Biochemist: The target is a predicted ATPase from Bordetella, possibly just one domain of it: MSARDEFRKALILLDHGKLGCGEDTLKKAIDMAKQESDPVSLVQALVCLGDLFCETGRPAKARPLLAEALDEQQSCEAQYDDLLAEEFGRARQLCGEQGWAVR

The starting binder is a 120-residue nanobody: QVQLQESGGGLVQAGGSLRLSCAASGSSFRIFYSGWYRQAPGKQRELVAAIKFGGSINYANSVKGRFTISRDNAANTVYLQMNSLKPEDTAVYYCNVKIALSDDEALSYWGQGTQVTVSS

Here is the predicted structure of the unmutated complex.
């Protein structure tokens, strides 16, 4: 099972309203992506989990996740900027809605 | 309590258009998922279009390019614009929304269904 597979599983769980299971699966996907050195799955899972925390009234838990995702943008090659444009944009949007400064 | 009011169905000739509406009323809440499903006689209910968690949109292959889902958050209303309708689109159309009531679960709410009939 890859980090990509775990992330896709989490999306299915969230789509079915299994928010707690989706959250746990996203945490697993983040750990796996770090072990595999997979920045695409890492950013996807970080932003998705941060979004979930914001949408369920837990923004304090979202903040470090969104910050980490945007830090990956600073570290990634330009090709990932295009591939993950939606994820980086969503992370900045969520931070902006909370009033958090980002760079 | 969330209540859903569907409208916009009816009889239309092939090639025509209809716009379905689903208005959610009740307490203040955040909708995590909005979708339109359909069920033709003798068939299983199938997804037509959804606005998923995080805002991404998914369409069934059979409706891509012809149907458009949208949501007006101020009105708590989900729409399905159906263009270039075919007799195969004939079905009862159901609105589905999911609303978080806890950190662990979001609950599904379904509309009563609205009939769409496309004649040749």
């Amino acid at each position: 099972m890859s980090a990509r597979d775990e992330f896709r599983k989490a999306l299915i769980l969230l789509d079915h309203g299994k928010l707690g299971c989706g959250e746990d699966t996203l945490k697993k996907a983040i750990d796996m992506a770090k072990q595999e050195s997979d920045p695409v799955s890492l950013v996807q899972a970080l932003v998705c989990l941060g979004d979930l925390f914001c949408e369920t009234g837990r923004p304090a838990k979202a903040r470090p996740l969104l910050a980490e995702a945007l830090d990956e943008q600073q570290s990634c090659e330009a090709q990932y900027d295009d591939l993950l444009a939606e994820e980086f944009g969503r992370a900045r949007q969520l931070c902006g809605e909370q009033g958090w400064a980002v760079r | 309590q969330v209540q859903l009011q569907e409208s916009g169905g009816g009889l239309v000739q092939a090639g025509g258009s209809l716009r379905l509406s689903c208005a959610a009323s009740g307490s203040s809440f955040r909708i995590f998922y909005s979708g339109w499903y359909r069920q033709a006689p003798g068939k299983q209910r199938e997804l037509v279009a959804a606005i998923k968690f995080g805002g991404s949109i998914n369409y069934a292959n059979s409706v891509k390019g012809r149907f458009t889902i949208s949501r007006d958050n101020a009105a708590n209303t989900v729409y399905l614009q159906m263009n270039s309708l075919k007799p195969e689109d004939t079905a009862v159309y159901y609105c589905n929304v999911k609303i978080a009531l806890s950190d662990d679960e979001a609950l599904s709410y379904w509309g009563q269904g609205t009939q769409v009939t496309v004649s040749s």

What is the site like?

Structural biologist: It is mostly helical. The target offers hydrophobic L11, L14, L19, C48 and L52 alongside acidic D15, D51 and E55, with G17, K18 and R58 in loops. Numbering is sequential along each chain, with no antibody scheme. All structures and outcomes here are computed; none is measured.

Biochemist: Does Y33W/A100D/S102G in the binder raise, lower or preserve predicted binding?

Structural biologist: It lowers it. The mutations enlarge a CDR1 aromatic and add charge and flexibility to CDR3. Neither this variant nor the start is placed reliably on the target, so contacts cannot explain the drop. The start remains our baseline, the best design so far.

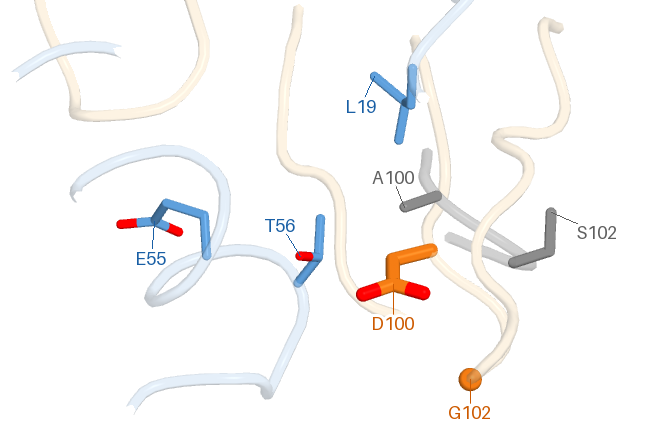
Binder mutations A100D and S102G are shown with target L19, E55 and T56, with old side chains gray, new ones orange and target residues blue. The close-ups each come from a single predicted structure, whose polar contacts are dashed; the text goes by what most predictions agree on, which may be fewer bonds.

Biochemist: Does S102E/A106V impair binding?

Structural biologist: Yes, predicted binding suffers. CDR3 gains an acid and a branched side chain, but there is still no dependable pose to interpret.

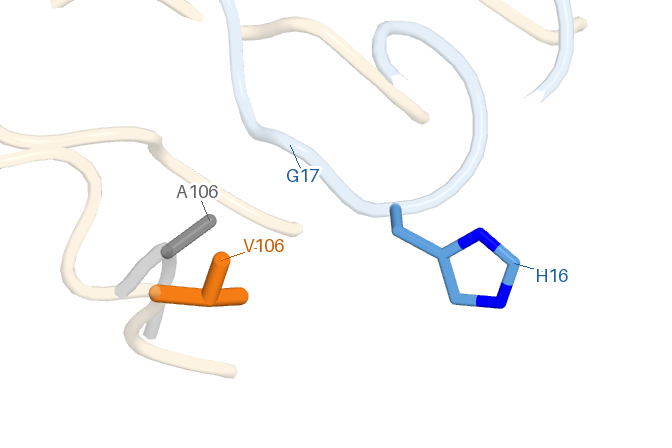
Binder mutation A106V is shown with target H16 and G17, with the old binder laid onto the new pose.

Biochemist: Which is expected to bind more tightly, F53Y/A106L or the baseline?

Structural biologist: The baseline. The variant adds a hydroxyl in CDR2 and bulk in CDR3. Its placement is uncertain, and neither mutation can be blamed alone.

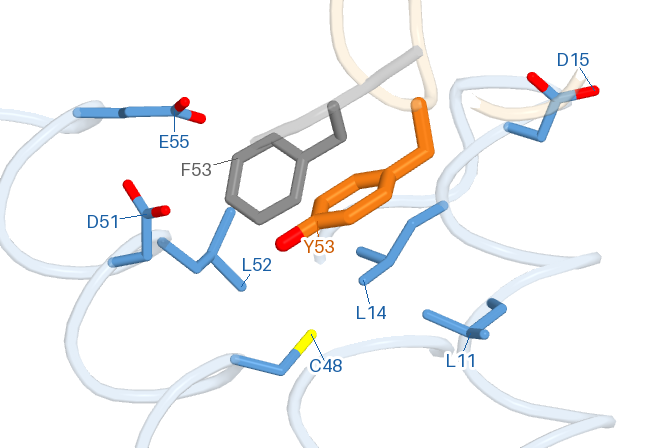
Binder mutation F53Y is shown with target residues including L14, C48, D51 and L52.

Biochemist: Suppose F32Q/D104N/E105D were present. Would this be a poorer binder?

Structural biologist: Yes, it is predicted to be poorer. CDR1 loses an aromatic ring, while one CDR3 acid is neutralized and another shortened. With no trustworthy pose, the cause stays open.

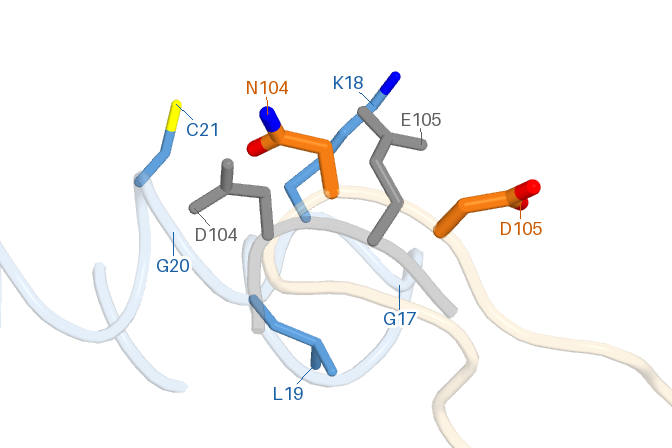
Binder mutations D104N and E105D are shown with target G17 through C21.

Biochemist: True or false: with S56R/D104E, the binder no longer binds as well as the baseline.

Structural biologist: False; it is predicted to bind far better, and a credible pose emerges. In CDR2, binder R56 lies against target L11 and forms a salt bridge with target D15. Arginine suits that pairing, with a hydrocarbon stem for the leucine and a positive tip for the acid. In CDR3, binder E104 hydrogen-bonds to target L19 and G20, backbone to backbone, which does not explain a preference for glutamate. The mutations share the credit, and both enter the baseline.

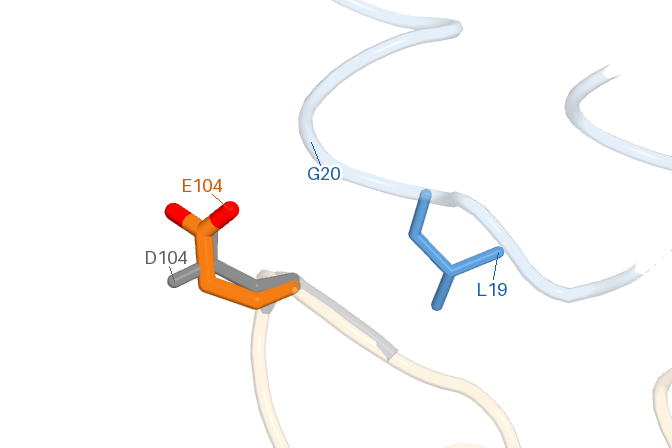
Binder mutation D104E is shown with target L19 and G20.

Biochemist: Does F53L/E105G raise, lower or preserve binding?

Structural biologist: It roughly preserves predicted binding. Binder F53 rests against target L14, C48, D51 and L52, whereas the smaller leucine meets target L52 and E55. Binder E105 gives up its salt bridge to target K18, and binder F32 and D103 lose packing. New interactions may compensate: binder R71 pairs with target E55, and the backbone of binder G54 hydrogen-bonds to target D51. The baseline stays.

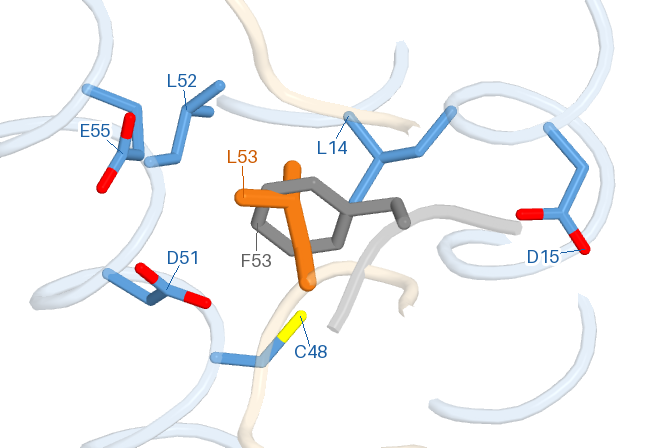
Binder mutation F53L is shown with target residues including L14, C48, L52 and E55.

Biochemist: Does R56L/A106G impair binding?

Structural biologist: Yes, modelled binding weakens, so neither is kept. Binder L56 still touches target L11 but cannot form the salt bridge to D15. Binder G106 keeps the backbone hydrogen bond to target G17, but lacks the methyl that meets target L19. Either loss could matter, as could the packing lost by binder F32.

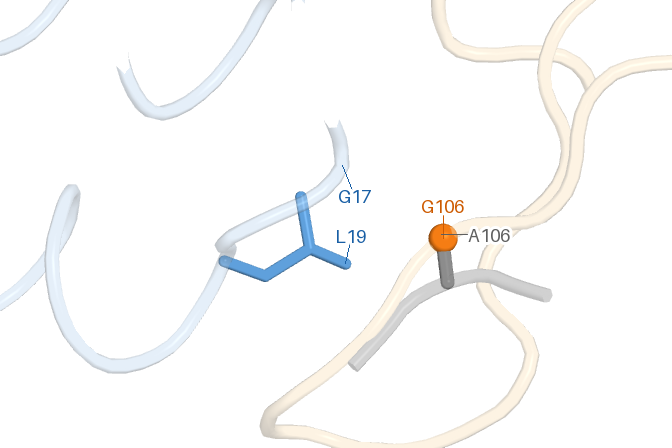
Binder mutation A106G is shown with target G17 and L19.

Biochemist: Compare G54M/K98L/D103P with the baseline. Which binds more tightly?

Structural biologist: The variant, by prediction, and it becomes the baseline. Binder M54 reaches target C48 and D51, where glycine offers almost nothing. Binder L98 settles against target H16, which lysine only grazes. Binder P103, however, sacrifices the aspartate's salt bridge to target R58 and backbone hydrogen bond to target G20. The added nonpolar packing may outweigh those losses, though the contributions cannot be separated.

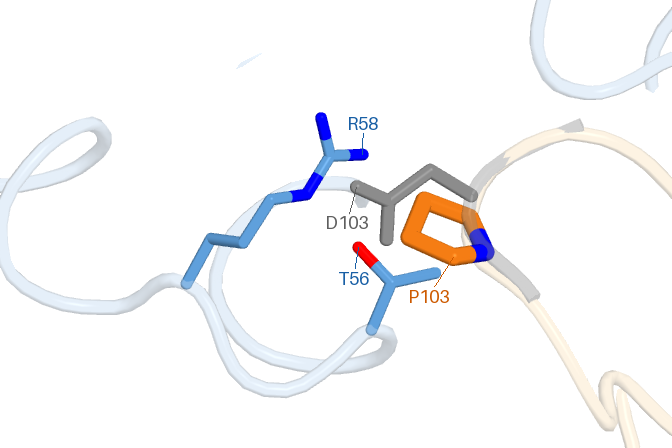
Binder mutation D103P is shown with target T56 and R58.

Biochemist: Suppose A100I were present. Would the binder be poorer?

Structural biologist: No, it is predicted to be better. In CDR3, alanine hardly reaches target L19, while isoleucine packs against both L19 and E55, probably filling space left empty. Elsewhere, binder R30 gains a hydrogen bond to the backbone of target E55, and binder F32 shifts from target E55 and T56 to L14. I100 is carried forward.

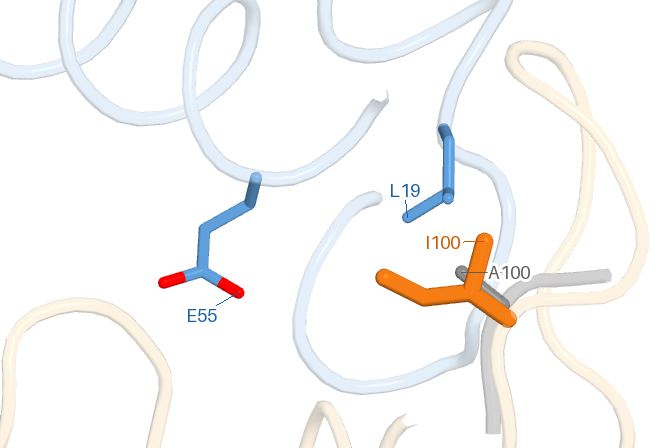
Binder mutation A100I is shown with target L19 and E55.

Biochemist: True or false: S28N makes binding weaker than the baseline's.

Structural biologist: False; computed binding is about the same. Neither serine nor asparagine at this CDR1 position makes lasting contact with the target, which probably explains the indifference. The baseline keeps S28.

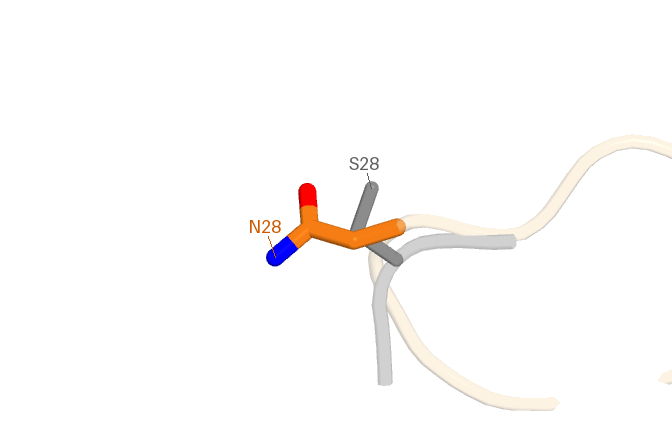
Binder mutation S28N is shown, with no target residue close enough to draw.

Biochemist: Does I100D raise, lower or preserve binding?

Structural biologist: It lowers predicted binding. Aspartate only brushes target L19, E55 and T56, so the isoleucine's packing disappears, and binder E104 also loses packing against target G20. A short, negative side chain is plausibly a poor neighbour for a leucine and a glutamate. I100 stays.

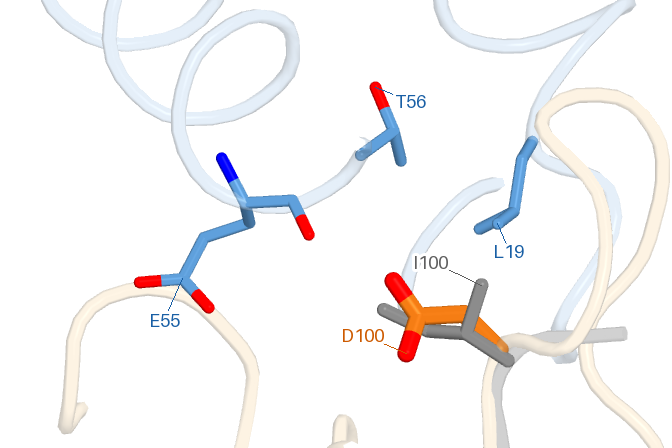
Binder mutation I100D is shown with target L19, E55 and T56.

Biochemist: Does R56G/P103G/A106D impair binding?

Structural biologist: Yes, predicted binding falls sharply, and no reliable pose remains. The mutations remove the arginine that engages target L11 and D15, loosen CDR3, and put a charge where binder A106 meets target L19. Any of these could contribute, and none is kept.

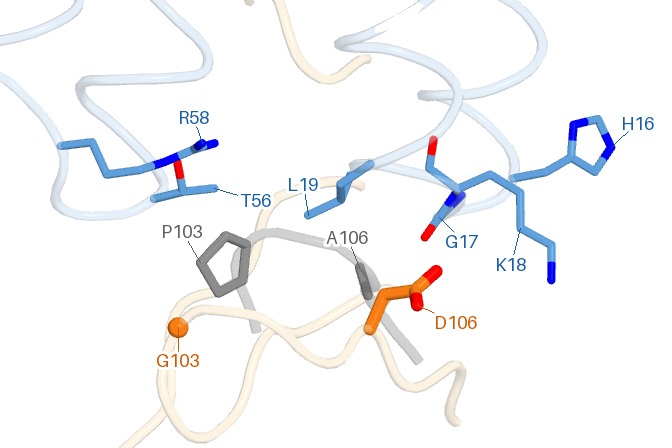
Binder mutations A106D and P103G are shown with target H16 through L19, T56 and R58, with the variant laid onto the earlier design's pose.

Biochemist: Which binds more tightly, R30M/F32Y/A106D or the baseline?

Structural biologist: The baseline, by a wide predicted margin. The variant cannot be placed with confidence. Methionine cannot reproduce the salt bridge from binder R30 to target E55, and tyrosine adds a hydroxyl where binder F32 sits among target L14, L19 and L52. A106D appears in both variants that lose the pose, which makes it a suspect without isolating its effect.

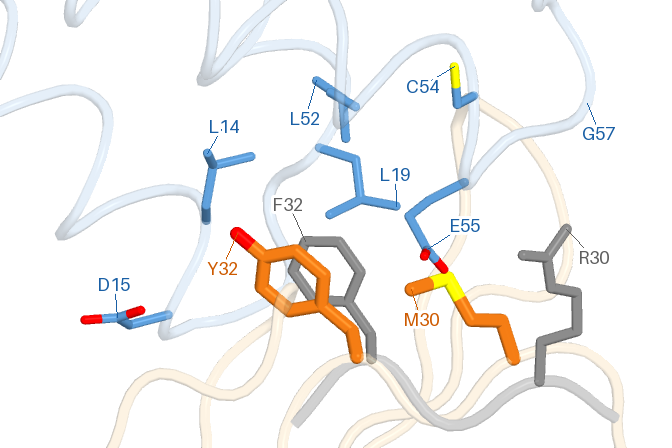
Binder mutations F32Y and R30M are shown with target residues including L14, L19, L52 and E55, with the variant laid onto the earlier design's pose.

Biochemist: Suppose R56S were present. Would the binder be poorer?

Structural biologist: Yes, it is expected to be poorer. Serine makes no steady contact, giving up both target L11 and D15, and binder I100 loses its packing against target L19. This single reversion shows that the arginine matters in its own right, probably through both reach and charge. R56 stays.

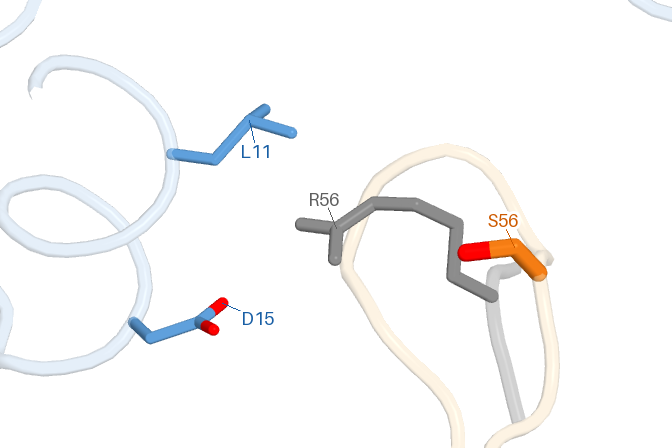
Binder mutation R56S is shown with target L11 and D15.

Biochemist: True or false: with R30H/M54V, the binder falls short of the baseline.

Structural biologist: True; it is predicted to bind far less well. Binder H30 still touches and hydrogen-bonds to target E55, but the salt bridge is gone. Binder V54 keeps target D51 but misses C48. Both replacements are shorter, so lost reach and charge may explain the drop, although their shares are unknown. Neither is adopted.

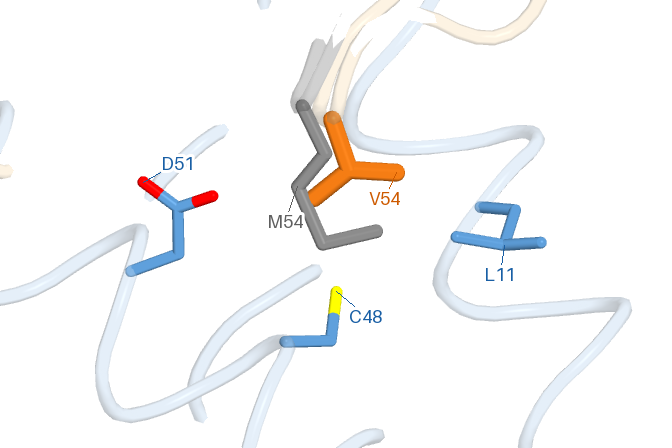
Binder mutation M54V is shown with target L11, C48 and D51.

Biochemist: Does P103F raise, lower or preserve binding?

Structural biologist: It leaves predicted binding about level. Phenylalanine lies against target T56 and R58, which proline only skims, so extra contact does not guarantee a gain. The baseline keeps P103.

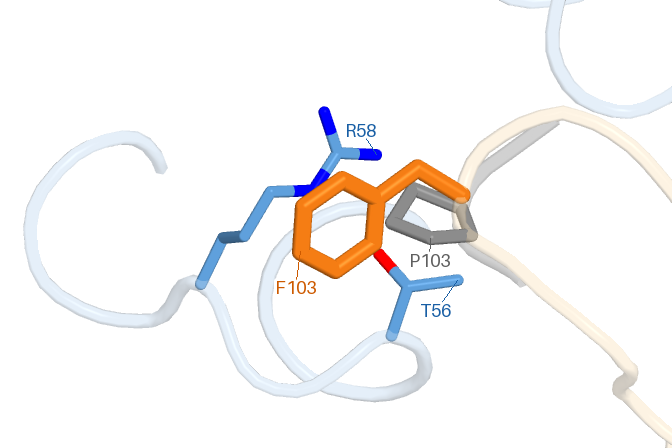
Binder mutation P103F is shown with target T56 and R58.

Biochemist: Does N58E/L101V impair binding?

Structural biologist: No, it improves predicted binding, and both mutations join the baseline. CDR2 gains an acid, and a hydrophobic CDR3 side chain shrinks. Neither position touches the target steadily before or after, so the contacts do not explain the gain.

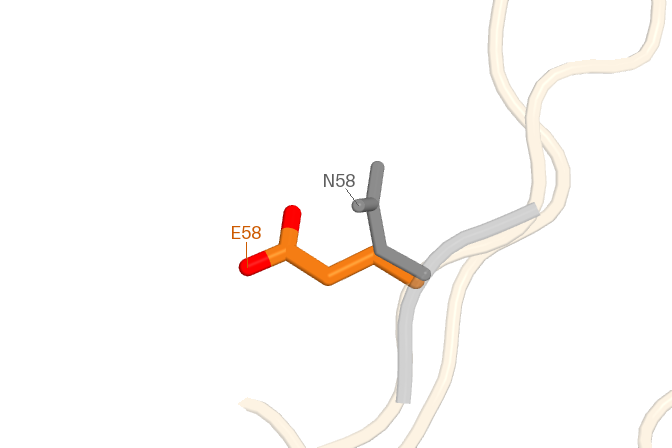
Binder mutation N58E is shown, with no target residue close enough to draw.

Biochemist: Compare F53Y/A106P with the baseline. Which binds more tightly?

Structural biologist: The baseline is predicted to bind far more tightly, and it stands. Binder Y53 keeps target L14 and C48 and gains hydrogen bonds to D15 and L52, but no longer packs against target D51, L52 and E55. Binder P106 touches target G17 and L19 but loses the backbone hydrogen bond to G17, as might follow from proline having no amide hydrogen. Binder E104 also loses its backbone bond to target L19, and binder F32 and L98 lose packing, suggesting a wider disturbance.

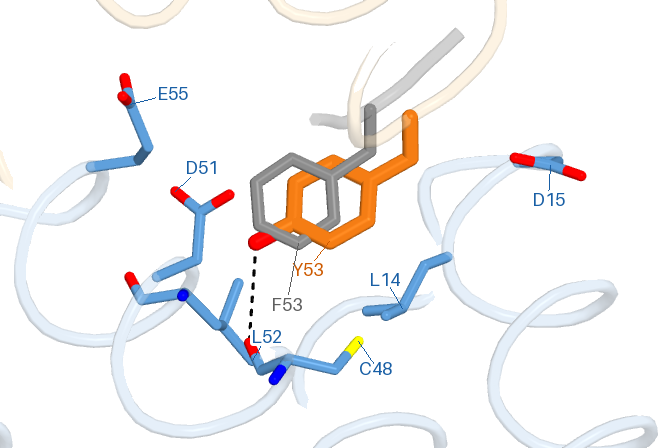
Binder mutation F53Y is shown with target L14, D15, C48, D51, L52 and E55.

Biochemist: Which design is best overall?

Structural biologist: The one carrying G54M/S56R/N58E/K98L/A100I/L101V/D103P/D104E: QVQLQESGGGLVQAGGSLRLSCAASGSSFRIFYSGWYRQAPGKQRELVAAIKFMGRIEYANSVKGRFTISRDNAANTVYLQMNSLKPEDTAVYYCNVLIIVSPEEALSYWGQGTQVTVSS

It is predicted to bind far better than the start, with a confidently modelled interface.

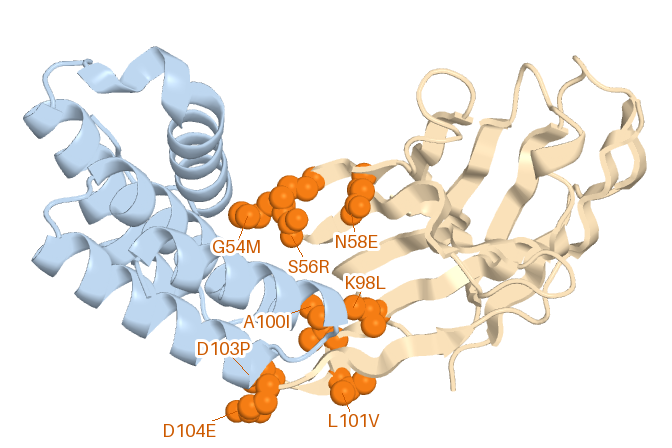
The final complex is shown with the target pale blue, the binder pale orange and side chains that differ from the start as orange spheres.

Biochemist: What does this target want from a binder?

Structural biologist: The predictions favor hydrophobic packing supported by positive side chains facing the target's acids. Single mutations give the clearest evidence: arginine at binder position 56 for target L11 and D15, and a sizeable nonpolar residue such as isoleucine at 100 for target L19 and E55.

Other preferences rest on combined mutations or the modelled pose. Binder R30 and K52 pair with target E55 and D15, respectively. Binder F32 and F53 cover target L14 and L52 with aromatic rings, the long binder M54 reaches target C48, and binder L98 meets target H16. Binder E104 and A106 bond to the target backbone at G17, L19 and G20.

The predictions argue against removing the arginine at binder position 56 or putting an acid at 100. They also suggest caution about shortening binder R30 and M54, adding hydroxyls to F32 or F53, or replacing the small A106, although those changes appear only alongside other mutations.